The target was glycine cleavage system H protein.

Target sequence: MDRKLKFNESHEWIKDNGNGTITIGISDHAQQLLGDVVFVDLPKVGRKVKIGEGFSLVESAKVVSNIYAPVNGEIVEVNKILERKPELINEEPFNGGWIVKIKLTDNCNLDHLMTAGVYQASIEN

Starting nanobody, numbered sequentially rather than by an antibody scheme: QVQLQESGGGLVQAGGSLRLSCAASGSTVSKHIMTWYRQAPGKQREWVATMFTSGRITYASSVEGRFTLSRDNAKNTVYLQMNSLKPEDTAVYYCNLEKEVTDYWGQGTQVTVSS

Predicted structure:
């Protein structure tokens, strides 16, 4: 787990791309809980989102899970490969399993999100 | 198993108020993300408000300043206080609880705002 990643309490990871955008996906912990992912409901590019908004879904054989926006912003890219290979979420959750990229609004930052260390502690007993 | 029951919907005149309740069993509301959604006929489900486990609350822009999300831990219930209601607030309102990665939904409660 990249120690520079940030995390939402709903188990999304957030990578700061350094250009006013972020990349998000779900954590290795979340994909283990889901089991085999069979479908990802990708949003349309251009959709505006607010922190806490459920804007997408991941479906496994066992459960359907909402993906919650960790920032205020606009969706600027989606990982269309997940339409054919949703299992990338299981196989490469932090790499090929990325889901969307979001352009932050001018006033939005990442300070409300957990560091990797805090997140790791939160998922341990 | 987690079950959610919404209540408190009804018919109200524009400018009026309603308080929706979402009572949970099988899980504790304070330990999970609680979200309200609404769906008007012929429209997609619309996010309304989210309460994080920390107690942080976020609102959709269309309801901010008019709606207030709260919880009563002793009754294991979240509330959506809806003030200054408008006809465009007419919808079925759904409560959602996320436990780990699973989202649980109530059956919904109808809110109708007459002009």
């Amino acid at each position: 787990m990249d120690r520079k990643l940030k995390f939402n309490e709903s188990h999304e990871w957030i990578k700061d791309n350094g250009n006013g955008t972020i990349t998000i996906g779900i954590s290795d912990h979340a994909q283990q809980l889901l089991g085999d992912v069979v479908f990802v409901d990708l949003p349309k590019v251009g959709r505006k989102v607010k922190i806490g908004e459920g804007f997408s879904l991941v479906e496994s054989a066992k459960v359907v899970s909402n993906i919650y926006a960790p920032v205020n912003g606009e969706i600027v890219e989606v990982n269309k490969i997940l339409e054919r290979k949703p299992e990338l979420i299981n196989e490469e959750p932090f790499n090929g399993g990325w889901i969307v990229k979001i352009k932050l609004t001018d006033n939005c930052n990442l300070d409300h999100l957990m560091t990797a260390g805090v997140y790791q502690a939160s998922i341990e007993n | 198993q987690v079950q959610l029951q919404e209540s408190g919907g009804g018919l109200v005149q524009a400018g009026g108020s309603l308080r929706l309740s979402c009572a949970a069993s099988g899980s504790t509301v304070s330990k999970h993300i609680m979200t309200w959604y609404r769906q008007a006929p012929g429209k997609q489900r619309e996010w309304v408000a989210t309460m994080f486990t920390s107690g942080r609350i976020t609102y959709a822009s269309s309801v901010e300043g008019r709606f207030t999300l709260s919880r009563d831990n002793a009754k294991n219930t979240v509330y959506l206080q809806m003030n200054s209601l408008k006809p465009e607030d007419t919808a079925v309102y759904y409560c959602n609880l996320e436990k780990e990665v699973t989202d649980y939904w109530g059956q919904g409660t109808q809110v109708t705002v007459s002009s």

Every structure and outcome described here came from a model's predictions, and none was measured in an experiment.

Following V101I, the target was predicted to be bound worse than by the starting design. V101, in the binder's CDR3, lay against the target's helical residues A30, L33 and L34, while its backbone hydrogen-bonded to target S65. Isoleucine kept all of this, so the contacts didn't explain the loss, though its extra carbon may have been awkward in a space that valine already filled.

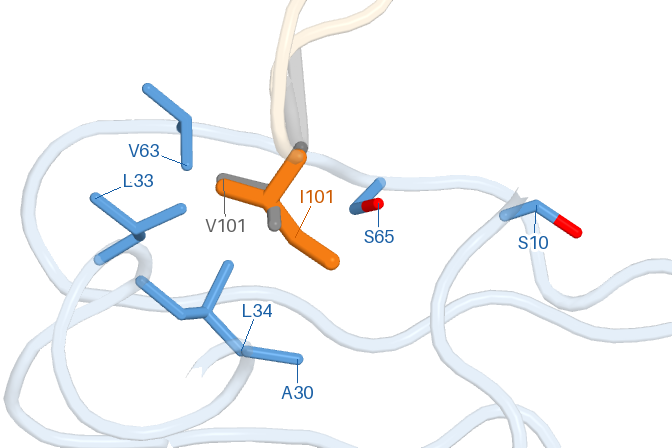
V101I near target A30, L33, L34 and S65, with the old side chain gray, the new one orange and target residues blue. In every panel, a dashed line is a polar contact in that particular model; the description keeps to bonds found in a majority of the models.

Following F52W in CDR2, the binder was predicted to bind the target much more weakly. F52 had rested against target E9, I51 and G52, but with tryptophan the model could not place the binder reliably. The larger double ring was probably too bulky for that spot.

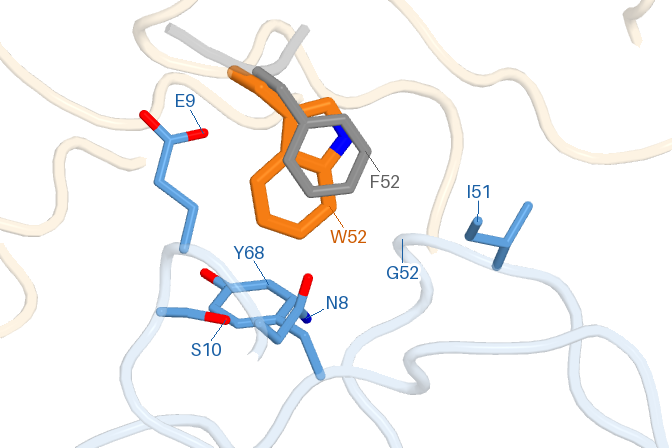
F52W with target E9, I51 and G52.

In the Y59F variant, the predicted interaction with the target was essentially preserved. This CDR2 residue hydrogen-bonded to target K50 through its backbone, which phenylalanine did equally well. The tyrosine hydroxyl appeared dispensable, but with no clear gain, Y59 stayed.

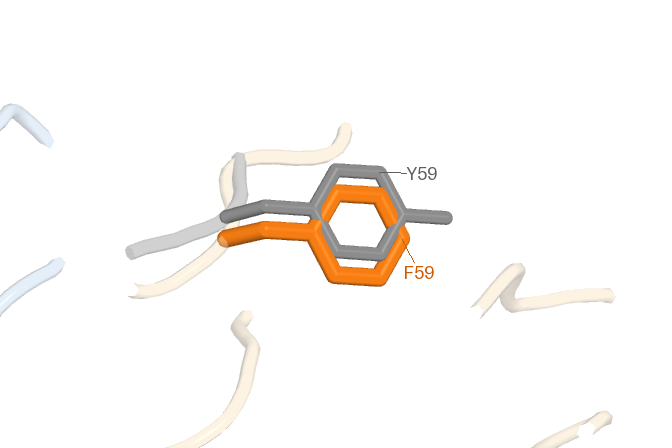
Y59F, with no target residue close enough to draw.

The R56Y variant's affinity was estimated to be far lower than that of the starting design. R56, in CDR2, had leaned on target I51, and the tyrosine version had no trustworthy docked arrangement. The replacement traded a flexible, charged chain for a rigid ring with a hydroxyl, but the contacts didn't reveal which difference mattered.

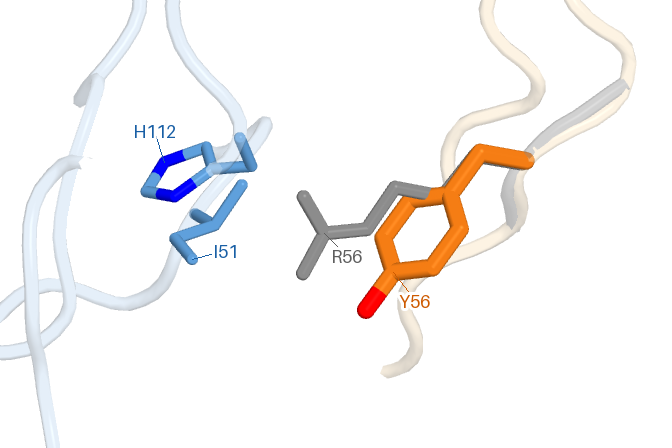
R56Y laid onto the earlier design's pose, with target I51 and H112.

So here's the deal with the D103N variant: it was predicted to bind better. D103, in CDR3, had hydrogen-bonded to target Y68 and to both the backbone and side chain of target N66. Asparagine gave up the bond to the N66 side chain but kept the rest, and binder E98 gained a hydrogen bond to Y68. A neutral amide of the same size may have been easier to bury than a carboxylate, especially with the acidic E98 nearby. This became the best design so far, and later variants carried N103.

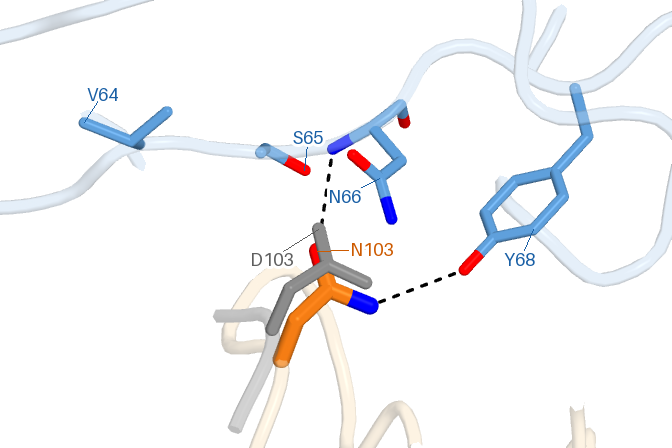
D103N with target V64, S65, N66 and Y68.

Against the best design so far, V101S likely lost on binding by a wide margin. Valine had covered the nonpolar patch of target A30, L33 and L34, whereas serine left no dependable model of the complex. A small polar side chain presumably could not provide that hydrophobic contact.

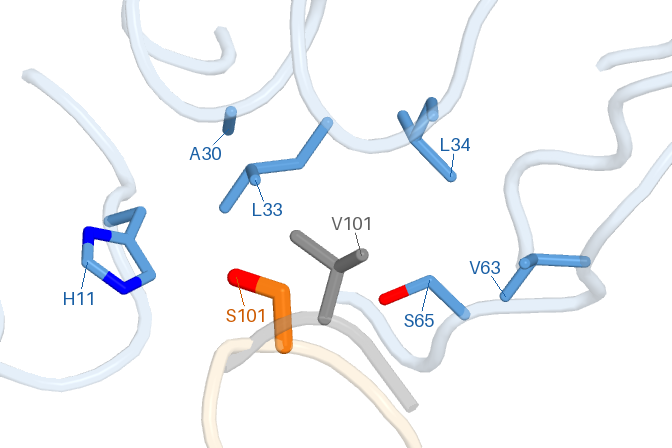
V101S laid onto the earlier design's pose, with target A30, L33, L34 and V63.

Following I33V in CDR1, the target was expected to be bound less well than by the best design so far. The binder's I33 touched both E9 and S10 in a target loop, while valine reached only E9. Being one carbon shorter seemed to cost useful packing.

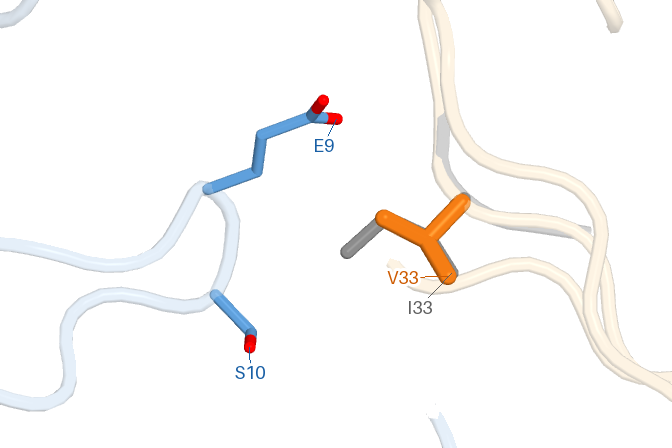
I33V with target E9 and S10.

Following I33H, the binder was computed to bind much more weakly. Where isoleucine had fitted against target E9 and S10, histidine gave no convincing binding arrangement. A polar ring might look like a partner for glutamate, but this site appeared to prefer a branched aliphatic shape.

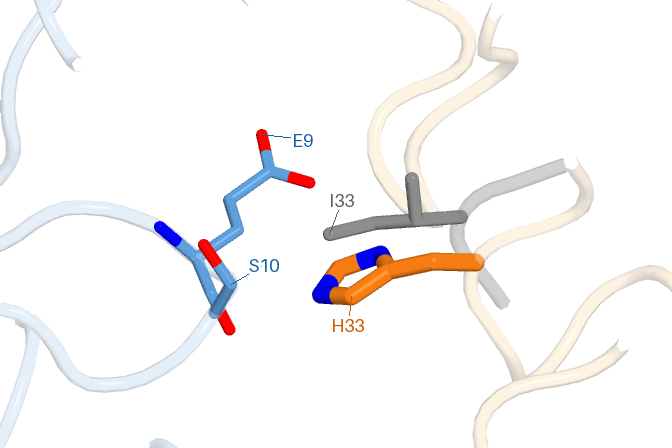
I33H beside target E9 and S10.

In the N103H variant, the modelled interaction was weakened. Histidine kept the hydrogen bond to the target's N66 backbone and added one to S65, packing along S65, N66 and Y68. However, it lost asparagine's hydrogen bond to Y68. The wider contact apparently did not make up for the fit of the small amide.

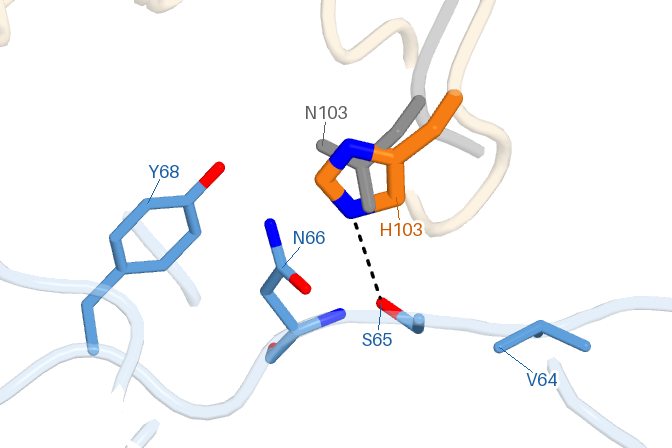
N103H with target S65, N66 and Y68.

The Y59E variant's affinity was estimated to be close to that of the best design so far. Glutamate kept the backbone hydrogen bond to target K50 and formed no salt bridge with it. As with phenylalanine, the side chain seemed to matter little, and Y59 was retained.

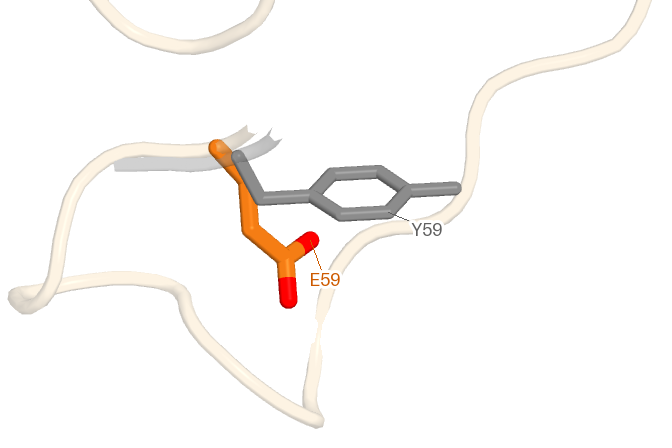
Y59E, with no target residue near enough to be shown.

With the E98F variant, the deal was that predicted binding got much better. E98, in CDR3, had touched target Y68 and hydrogen-bonded to it. Phenylalanine gave up that bond but packed against both Y68 and S10, bridging a target strand and loop. An aromatic ring probably suited the tyrosine surface better, and it also removed a charge that would be costly to bury. F98 joined N103 in the best design so far.

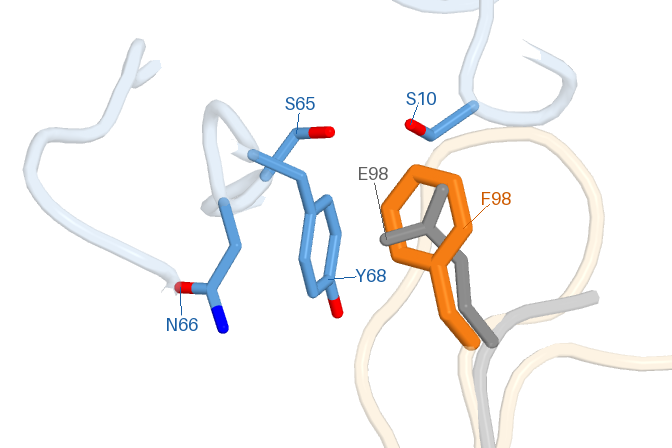
E98F with target S10, S65, N66 and Y68.

Against that design, I33N likely lost heavily on binding. Asparagine only grazed target E9 and no longer reached S10. The effect spread into CDR2, where binder F52 and T53 stopped packing against E9 and T53 lost its backbone hydrogen bond to it, although binder N96 regained a bond to target Y68. This suggested that isoleucine also helped its neighbours sit properly on the loop.

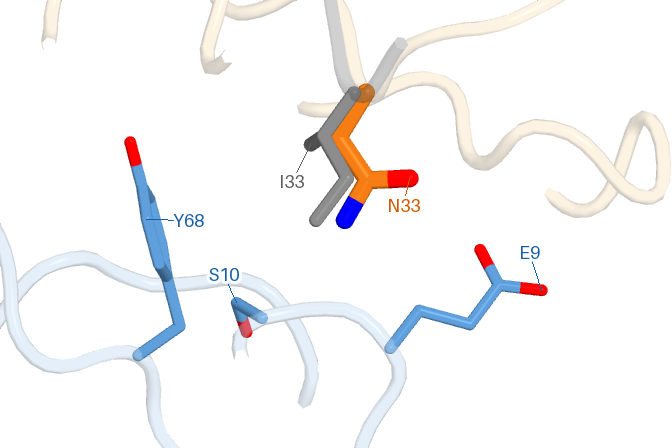
I33N with target E9, S10 and Y68.

Following R56F, the target was predicted to be bound about as well as by the best design so far. Arginine by then lay against target I51 and H112, while phenylalanine just brushed I51, so those contacts seemed to be worth little. That also argued against blaming the ring alone for the R56Y result. The hydroxyl could have mattered, but so could the background, since tyrosine was tried before N103 and F98 were present. R56 stayed.

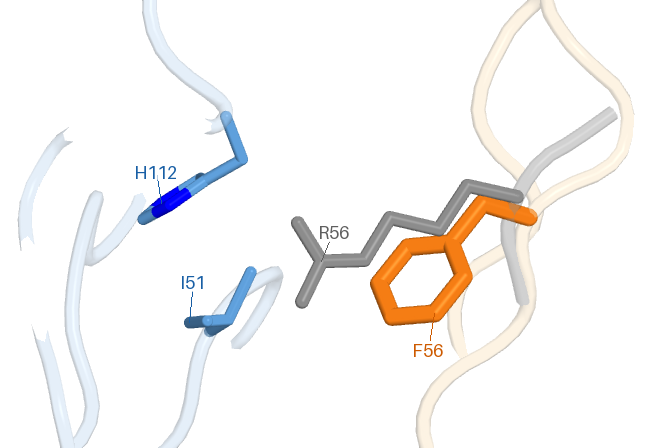
R56F with target I51 and H112.

Following T53K in CDR2, the binder was expected to bind more weakly. Threonine packed on target E9 and hydrogen-bonded to it through both backbone and side chain. Lysine kept the packing and backbone bond, but lost the side-chain bond and made no salt bridge in exchange. A short, well-placed hydroxyl apparently served E9 better than an opposite charge on a long, flexible chain.

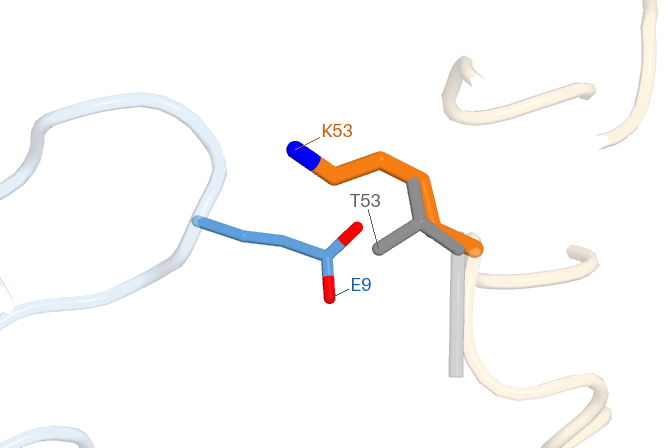
T53K with target E9.

In the N103K variant, the predicted interaction was severely weakened. Asparagine had hydrogen-bonded to target Y68 and the N66 backbone, and with lysine the model settled on no reliable complex. Lysine is longer, is charged and cannot accept a hydrogen bond through its side chain, so it probably could not stand in for the amide.

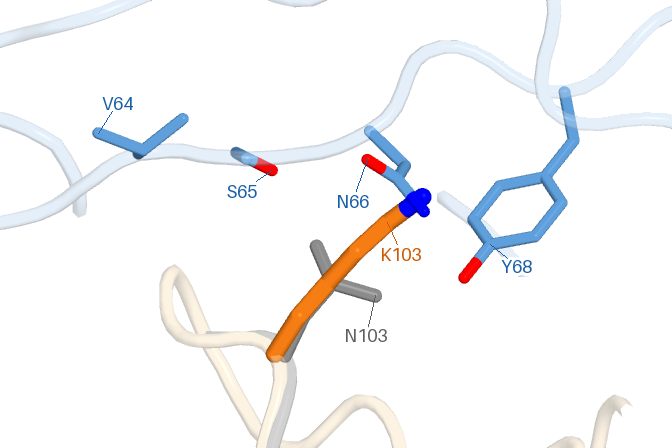
N103K laid onto the earlier design's pose, with target S65, N66 and Y68.

The S54G variant's affinity was estimated to be about level with that of the best design so far. Neither serine nor glycine at this CDR2 position made lasting contact with the target, which fitted the lack of effect. S54 was kept.

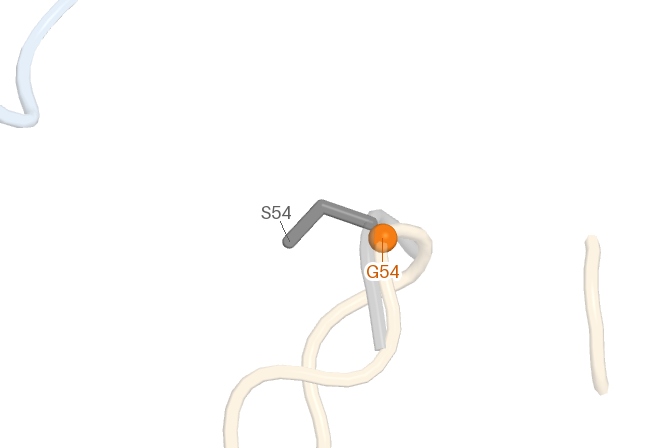
S54G, with no target residue within drawing distance.

Here's the deal with V101D: it was predicted to bind far worse. Valine's seat on target A30, L33 and L34 gave way to a complex the model could not place with any certainty. Aspartate would put a charge against a nonpolar surface, shedding water with little in return. Together with the serine and isoleucine results, this pointed to a need for both hydrophobicity and the right size.

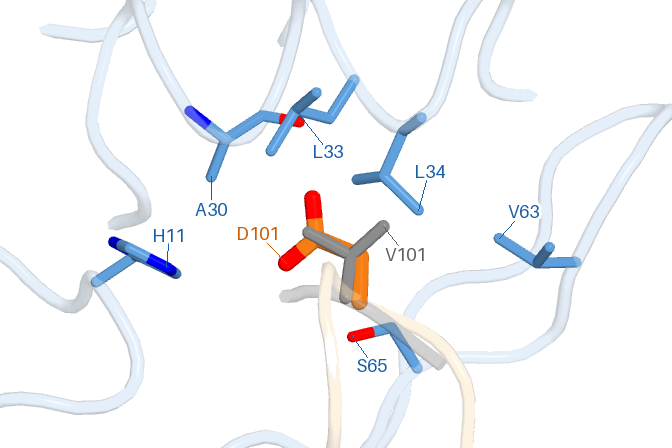
V101D laid onto the earlier design's pose, with target A30, L33, L34 and V63.

Against the best design so far, F98W likely lost on binding, and by a lot. Tryptophan kept phenylalanine's contacts with target S10 and Y68, reached H11 and hydrogen-bonded to S65. Meanwhile, binder N103 lost its bond to the target's N66 backbone and bonded instead to the V64 backbone and the N66 side chain. The bigger ring may have pushed CDR3 out of its preferred register, despite touching more of the target.

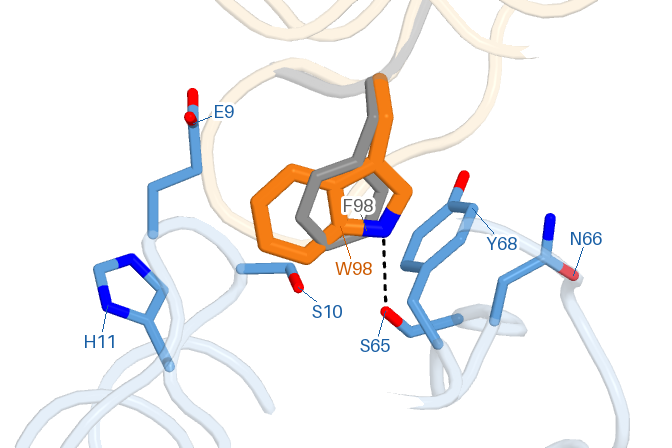
F98W with target S10, H11, S65 and Y68.

Following F52L, the target was predicted to be bound better than by the best design so far. Leucine kept phenylalanine's contact with target E9 but not those with I51 and G52. Elsewhere, binder I33 lost touch with S10 and R56 with I51, while framework S61 gained a hydrogen bond to target K50. The mostly lost contacts didn't readily explain the gain. Given the tryptophan result, a smaller side chain may have relieved crowding and let the binder settle differently. L52 was kept.

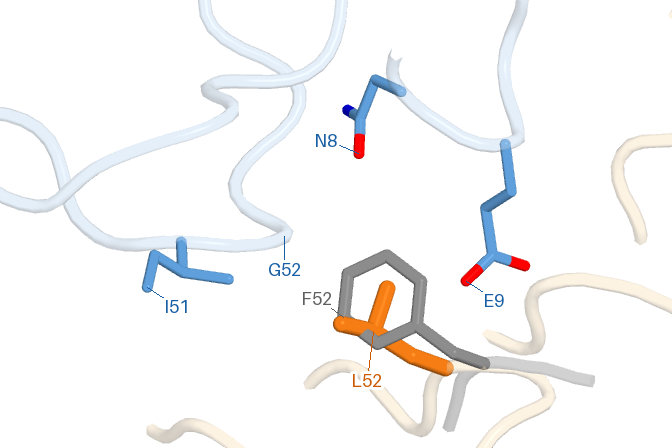
F52L with target E9, I51 and G52.

That made the design with F52L, E98F and D103N the best overall. It had a confidently modelled interface and was predicted to bind far better than the start.

Final sequence: QVQLQESGGGLVQAGGSLRLSCAASGSTVSKHIMTWYRQAPGKQREWVATMLTSGRITYASSVEGRFTLSRDNAKNTVYLQMNSLKPEDTAVYYCNLFKEVTNYWGQGTQVTVSS

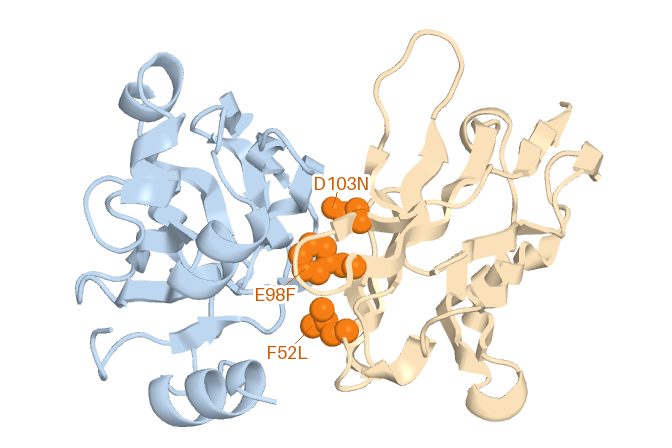
The whole final complex, with the target pale blue, the binder pale orange and the side chains that differ from the start as orange spheres.

For this target, the predictions favored a closely fitted CDR3. They preferred valine at binder position 101 for the hydrophobic A30, L33 and L34 patch, phenylalanine at 98 across S10 and Y68, and a small neutral amide at 103 to hydrogen-bond with Y68 and the N66 backbone. Around target E9, they favored isoleucine at 33, a moderately sized hydrophobic residue such as leucine at 52, and the threonine hydroxyl at 53.

The modelled interface also rested on binder residues that were never varied. T50 and T58 hydrogen-bonded to the target backbone at G52 and I51, respectively. In the framework, W47 packed against target K50 and E53, S61 hydrogen-bonded to K50, E64 formed a salt bridge with it, and Y37 hydrogen-bonded to target N66. Binder positions 54 and 59 tolerated the replacements tried, with 59 bonding through its backbone, while 56 accepted phenylalanine but not, in an earlier background, tyrosine.

The predictions argued against tryptophan at 52 or 98, polar or charged residues at 101, polar or shorter ones at 33, lysine at 53, and larger or charged residues at 103. Even an extra carbon at 101 was unfavorable, and throughout, a side chain's fit seemed to matter more than how much of the target it touched.